Side-chain swaps in a minibinder against an AraC-type DNA-binding domain

Target sequence: MHEMPTVAGLAQEAGLSRSVFFERFRRAVGVTPMEYLLAWRMALAKNLLRREGGGIAEVAVRVGYGSASTFSVAFSRHVGLPPAAYAREHSQSA

Starting binder sequence: SDDLPPEEKEIVKIFRENQAEKPELSLEVNDPELKAKLVFDASMILGMYLTKVEKAPDEKKRKKILKKYRKLMKKFRKYQRKQLKKAAQ

This is the structural model for those sequences.
Amino acid sequence: MHEMPTVAGLAQEAGLSRSVFFERFRRAVGVTPMEYLLAWRMALAKNLLRREGGGIAEVAVRVGYGSASTFSVAFSRHVGLPPAAYAREHSQSA
Amino acid sequence: SDDLPPEEKEIVKIFRENQAEKPELSLEVNDPELKAKLVFDASMILGMYLTKVEKAPDEKKRKKILKKYRKLMKKFRKYQRKQLKKAAQ
């Protein structure tokens, strides 16, 4: 019984390259799948930083980065503020 | 500007809803690598079905493709929930 097709299986069945599907995605969504994932991770990071709790390193791990340093660079580039500055300006704690 | 077929717009809407979490379901991701894989899987499925809609000969075929996409994404959403629950344990 086939419960759920895998992405690899779907691509093989269609006989098309992954790049064809990604370009069609980009035309419809406005960004590549990689850019979409990045934006999603940054949106999650913003939510975690606004909520009280763990430090930057914990947020980095939760959104899928191997280090706080790598996360902070990506976050700053995408959001325009370092994570600590963002948390301070948007924190819900007083 | 070129208007997209209604079926294509609906397919994209279903994709966005599948990736968006409801406020009460905006839970922390326990396994971000698994979540990233699920996002890429959904993106590949979207690209495939948009290609199918683009190549469809008429509106009847586009509606059939949309119906199949809805069904697949229901299964995919159940699969996502099962995988994320298993990773949380």

The target is a bacterial AraC-type DNA-binding domain, and the binder has 89 residues in three helices. The site is mostly helical, with a nonpolar surface that includes Leu10, Phe21, Phe25, Pro33, Tyr36, Leu37 and Trp40, and positive charge from Arg18, Arg24, Arg51 and Arg62. Binder helix 2 supplies most of the starting contacts, helix 1 reaches the target's aromatic rings and arginines, and helix 3 rests against the target's N-terminal stretch.

All structures and outcomes here are model predictions, and none comes from experiment. Each mutant is made from the best design so far, called the reference, and compared with it.

The Glu28Ser/Tyr79Gln mutant is predicted to be neutral, and the starting design remains the reference. In binder helix 1, Ser28 gives up the glutamate's salt bridge to target Arg62. In helix 3, Gln79 only grazes target Met4, against which the tyrosine lay. Both original contacts appear dispensable.

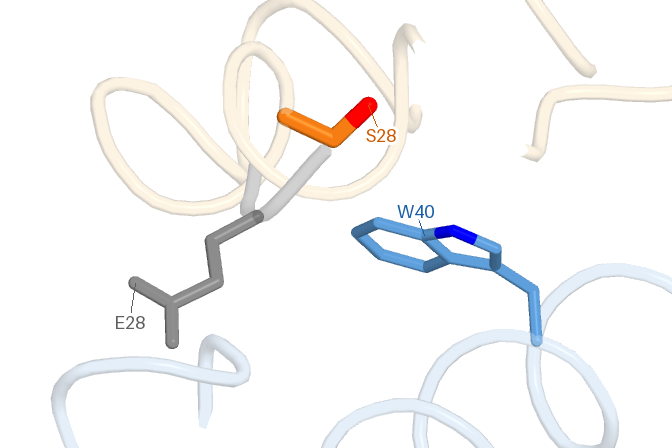
Glu28Ser near target Trp40, with the old binder overlaid on the new pose; in close-ups the old side chain is gray, the new one orange and target residues blue. Each close-up shows one of several predicted models, with close polar atoms joined by dashes; the text follows the consensus of the predictions, so the two can differ.

Asp2Glu/Ser43Ile/Met44Glu is predicted to boost binding and becomes the reference. In helix 2, Ile43 keeps the serine's contacts with target Phe25 and Pro33 and adds Phe22, a suitable setting for a hydrocarbon side chain. Glu44 stays against target Val7 and Arg18, exchanges Phe21 for Phe22, and forms a salt bridge to Arg18 that methionine cannot make. Binder Leu27 also gains contacts with target Arg51 and Arg62. Loop position 2 is out of contact either way, so the helix 2 swaps are the likelier causes, though neither is isolated.

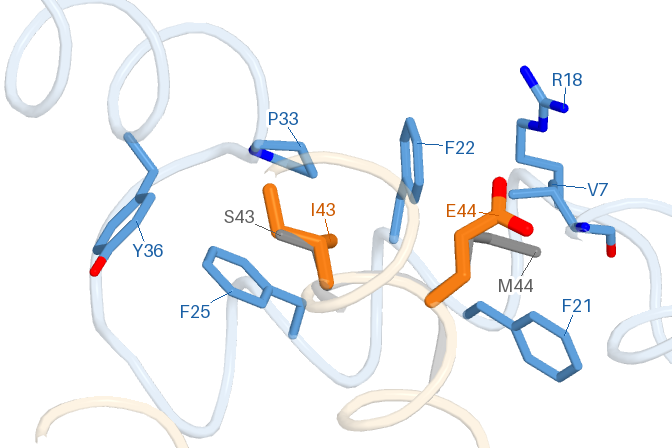
Ser43Ile and Met44Glu with target Val7, Arg18, Phe21, Phe22, Phe25, Pro33 and Tyr36.

Leu50Gln is computed to be strongly unfavorable and is discarded. The helix 2 leucine lies against target Arg24 and Ala28, whereas the mutant has no reliably modelled binding mode. A polar amide is probably a poor cover for the alanine's methyl group and the arginine's hydrocarbon stem.

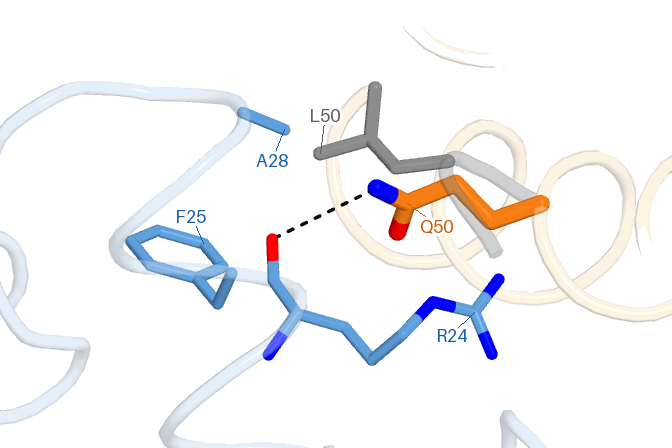
Leu50Gln beside target Arg24, Phe25 and Ala28.

Leu4Tyr/Ile43Phe/Thr51Glu is expected to reduce affinity sharply, so the reference stands. The model cannot place this binder with confidence. Before the swaps, loop residue Leu4 only brushes target Ala28, Ile43 sits among target Phe22, Phe25 and Pro33, and Thr51 meets target Leu16. A ring at 43 might crowd its neighbors, and a charge at 51 might suit a leucine poorly, but the effects cannot be separated.

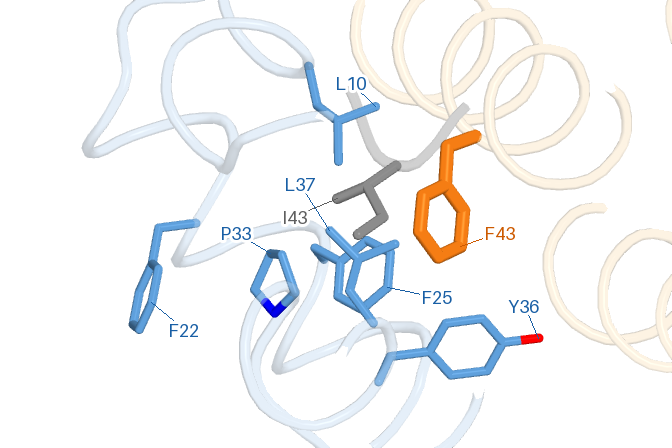
Ile43Phe among target residues including Phe22, Phe25, Pro33 and Tyr36.

Ile45Val is predicted to diminish binding and is not kept. The helix 2 isoleucine makes marginal contact with target Met4 and Leu10, and valine, one carbon shorter, retains only the touch on Leu10. Elsewhere, binder Ile43 loses target Phe22 while binder Leu27 gains target Leu44. The cost may come from a small shift in seating, since the direct contacts explain little.

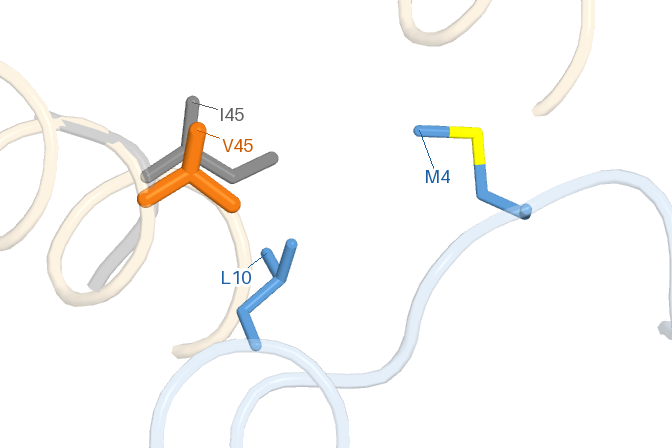
Ile45Val next to target Met4 and Leu10.

Phe15Ile is far inferior by the score and is set aside. The phenylalanine in helix 1 lies against target Phe25 and Tyr36, and with isoleucine the predicted complex becomes uncertain. Both residues are hydrophobic, which suggests that this spot needs the reach and flat face of a ring.

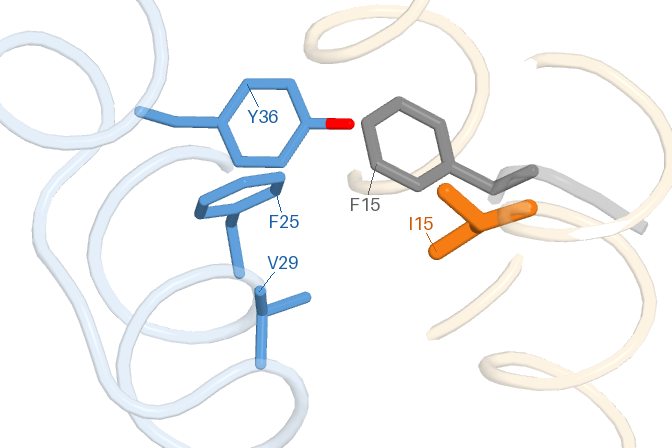
Phe15Ile overlaid on the earlier design's pose, with target Phe25, Val29 and Tyr36.

Thr51Ala is predicted to leave binding essentially unchanged, and the reference keeps its threonine. Near the end of helix 2, firm contact with target Leu16 gives way to light touches on Leu16 and Arg24. The threonine's extra bulk and hydroxyl seem to contribute little.

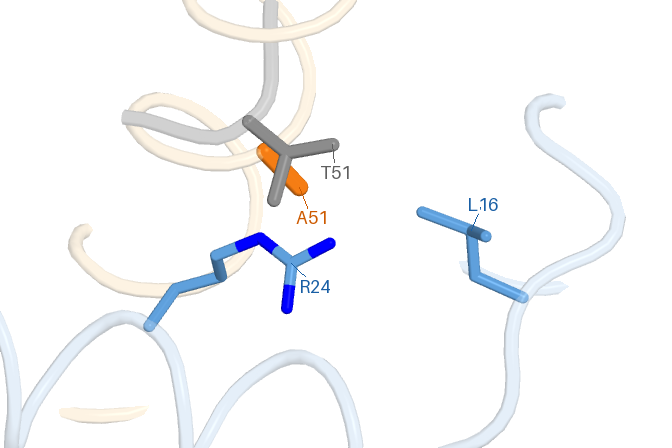
Thr51Ala near target Leu16 and Arg24.

Pro32Lys is predicted to be highly deleterious and goes no further. The proline, at the start of helix 2, nestles against target Val63 and Gly64, while the lysine version yields no trustworthy arrangement. Proline's compact, rigid ring may both shape the start of the helix and fit close to the target backbone, which a long, charged chain would do poorly.

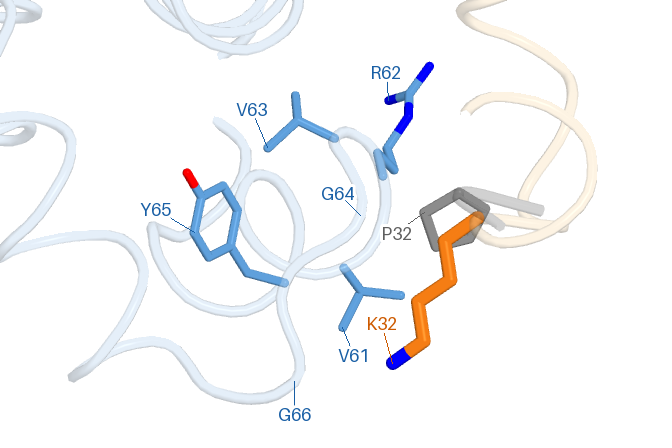
Pro32Lys beside the target segment from Val61 to Gly66.

Leu27Gln/Pro32Ile is computed to be very unfavorable, leaving the reference in place. No dependable docking emerges. In the reference, Leu27 of helix 1 contacts target Asn47 and Arg51 and makes a backbone hydrogen bond to target Arg62. Losing Pro32 again could suffice, which would mean a nonpolar substitute is no remedy, but Gln27 may share the blame.

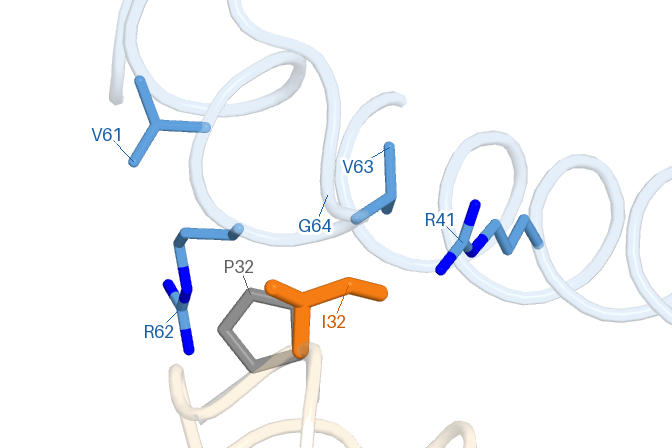
Pro32Ile overlaid on the earlier design's pose, with target Arg41 and Val61 through Gly64.

Ala36Gly/Met48Pro is expected to reduce affinity greatly and is dropped. Ala36 normally meets target Leu37, and Met48 covers target Leu10 and Phe21; the mutant's position on the target is unresolved. Both swaps fall within helix 2, where glycine adds flexibility and proline breaks backbone hydrogen bonding, so damage to the helix is a plausible cause.

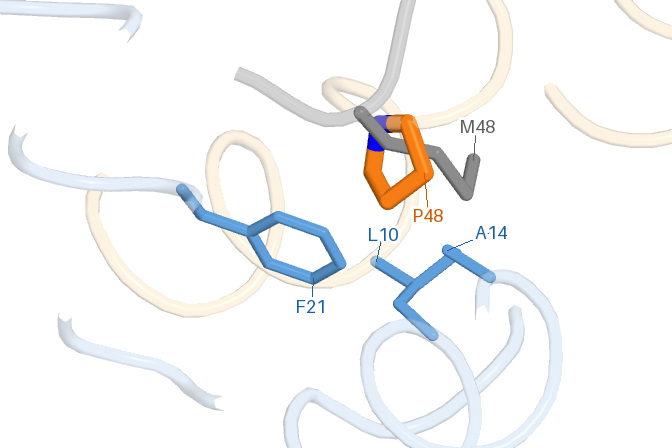
Met48Pro overlaid on the earlier design's pose, with target Leu10, Ala14 and Phe21.

Pro23Leu is predicted to boost binding greatly and becomes the reference. The proline in helix 1 has no lasting contact with the target, whereas leucine reaches target Trp40, Ala43 and Leu44. Its neighbors engage too: binder Gln19 forms a backbone hydrogen bond to Trp40, Ser26 settles against that ring, and Leu27 meets Leu44. The gain probably reflects covering this nonpolar patch, perhaps helped by relieving the helix of a proline.

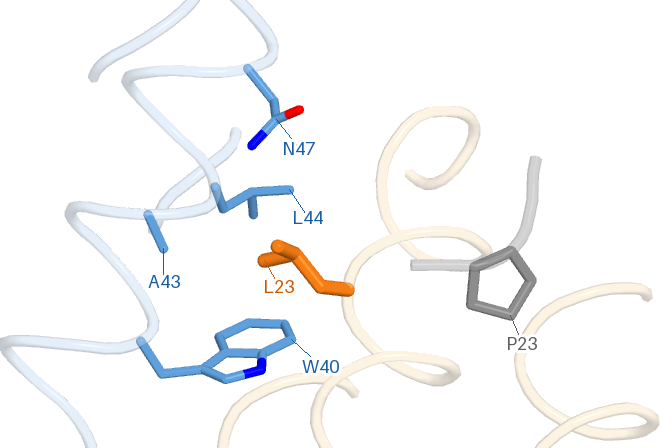
Pro23Leu with target Trp40, Ala43, Leu44 and Asn47, the old binder overlaid on the new pose.

Gln19Phe/Glu44Ile/Lys75Ser is markedly inferior by the score and is not carried forward. Phe19 contacts target Tyr36 and Trp40 but lacks the hydrogen bond. Ile44 loses the salt bridge and the contacts around target Arg18, lying instead by target Pro5 and Leu10. In helix 3, Ser75 drops a faint touch on target Met4. Binder Lys22, Ala36 and Phe40 each lose a contact, while Arg16 and Leu50 gain one, suggesting a shifted pose. The lost charge pair is a reasonable suspect, though it is not tested alone.

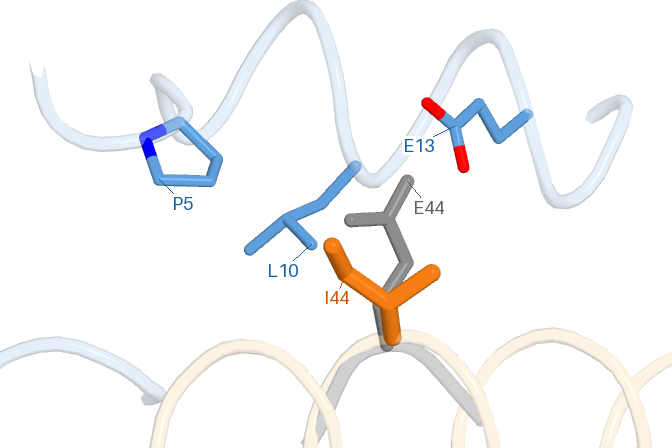
Glu44Ile with target Pro5, Leu10 and Glu13, the old binder overlaid on the new pose.

Lys61Glu is predicted to be neutral, so the reference is unchanged. This helix 3 position stays clear of the target with either residue, which presumably lets it tolerate a charge reversal.

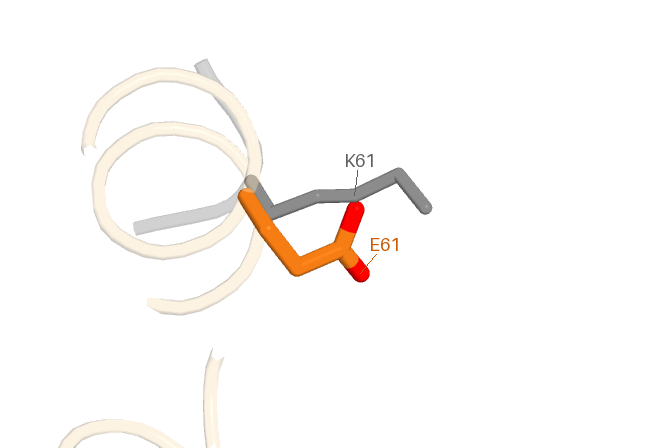
Lys61Glu, with no target residue close enough to be drawn.

Lys22Asn/Lys35Leu is expected to enhance affinity and takes over as the reference. Asn22 in helix 1 and Leu35 in helix 2 both keep contact with target Trp40, although position 35 loses target Leu44 and a hydrogen bond to the backbone of target Arg62. Binder Gln19 exchanges its backbone hydrogen bond to Trp40 for a hydrogen bond to target Tyr36. The contacts do not clearly explain the gain. Removing two positive charges may help on an arginine-rich surface, and leucine may suit the tryptophan better.

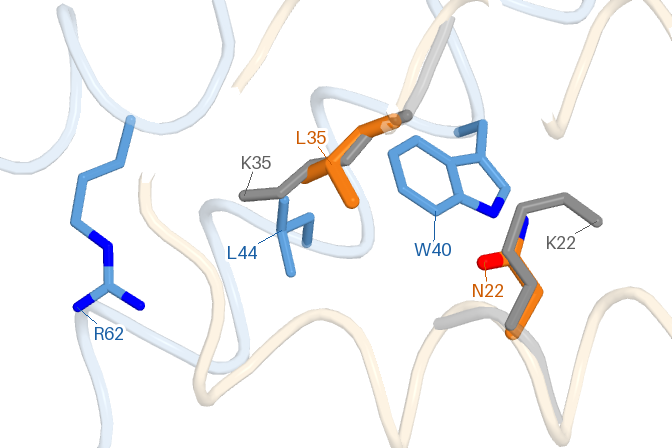
Lys35Leu and Lys22Asn with target Trp40, Leu44 and Arg62.

Pro5Ser/Arg16His/Glu28Asp is computed to make little difference and is not adopted. Loop position 5 remains out of contact, and position 16 trades a slight touch on target Val29 for one on Tyr36. Asp28 preserves the salt bridge that Glu28 now makes with target Arg51. Binder Gln19 loses its hydrogen bond to Tyr36, and Leu27 loses target Leu44 and Leu48, with no evident net cost.

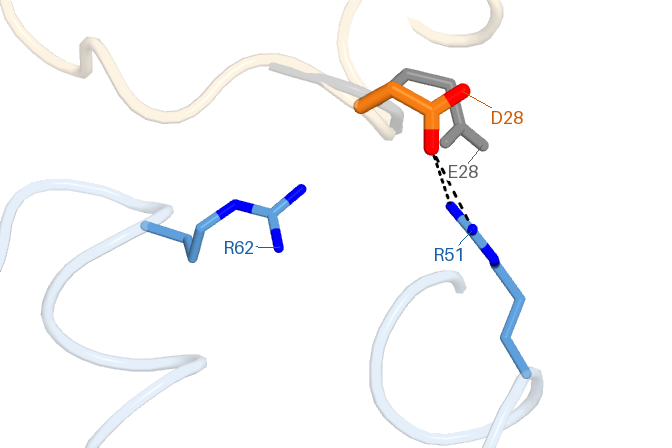
Glu28Asp near target Arg51 and Arg62.

Phe40Tyr/Ile43Ser/Leu72Met is predicted to be deleterious, and the reference holds. Tyr40 keeps target Pro33 and Leu37 but loses Met34. Ser43 retains only target Phe25, giving up Phe22, Pro33 and Tyr36. In helix 3, Met72 leaves target Met4 and Leu10, and binder Gln19 also loses its hydrogen bond. The result is consistent with a preference for isoleucine at 43, but all three swaps thin the nonpolar interface.

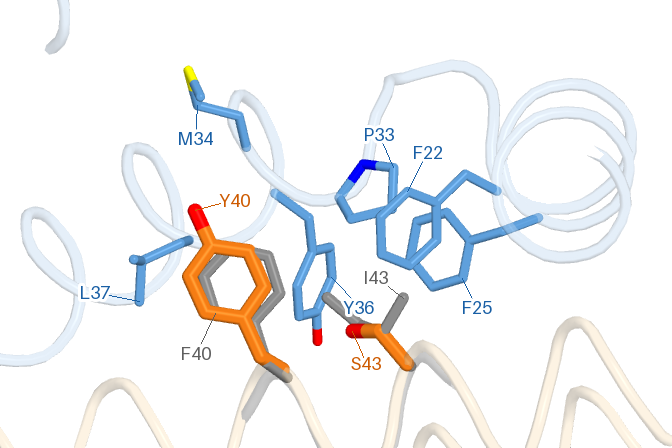
Phe40Tyr and Ile43Ser with target Phe22, Phe25, Pro33, Met34, Tyr36 and Leu37.

Leu23Gln/Leu27Phe/Glu28Arg is about level with the reference by the score and does not replace it. Gln23 covers the same target Trp40, Ala43 and Leu44 as leucine and adds hydrogen bonds to the backbone of Trp40 and Leu44. Phe27 keeps the backbone bond to target Arg62 and contact with Asn47 and Leu48, exchanging Leu44 for Arg51 and Glu52. Arg28 forfeits the salt bridge and just skims Arg62, while binder Gln19 gains a hydrogen bond to Trp40. Gains and losses may cancel, but position 23 seems to need reach more than strict hydrophobicity.

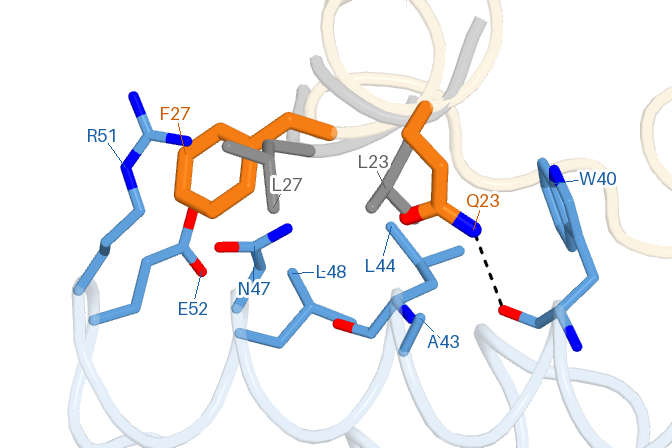
Leu23Gln and Leu27Phe with target residues including Trp40, Leu44, Asn47, Leu48 and Arg51.

The best design overall carries Asp2Glu/Lys22Asn/Pro23Leu/Lys35Leu/Ser43Ile/Met44Glu. It is predicted to bind far better than the start, with a confidently modelled interface.

Final binder sequence: SEDLPPEEKEIVKIFRENQAENLELSLEVNDPELLAKLVFDAIEILGMYLTKVEKAPDEKKRKKILKKYRKLMKKFRKYQRKQLKKAAQ

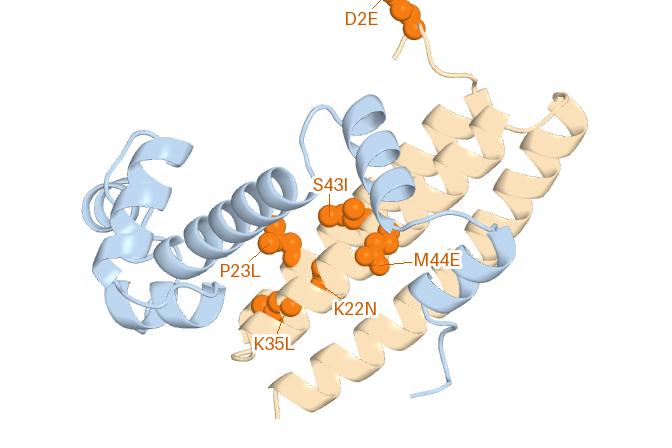
The whole final complex, with the target pale blue, the binder pale orange and side chains that differ from the start as orange spheres.

The predictions favor a binder that covers the target's nonpolar surface with well-fitted side chains. Single swaps give the firmest guidance: an aromatic ring at binder position 15 against target Phe25 and Tyr36, a residue such as leucine at 23 that reaches target Trp40, Ala43 and Leu44, proline at 32 beside target Gly64, isoleucine over valine at 45, and leucine at 50 against target Arg24.

Combined swaps suggest, less firmly, isoleucine at 43 among the target's aromatic rings, glutamate at 44 paired with target Arg18, and uncharged residues at 22 and 35 around target Trp40. Binder Phe40, Met48 and Leu72 add nonpolar contacts that look worth keeping. Positions 5, 16, 28, 61 and 79 appear tolerant, and 51 accepts alanine. The predictions argue against proline at 23, helix-breaking residues within helix 2, a polar residue at 50, and exchanging the charge at 44 for plain hydrophobic bulk.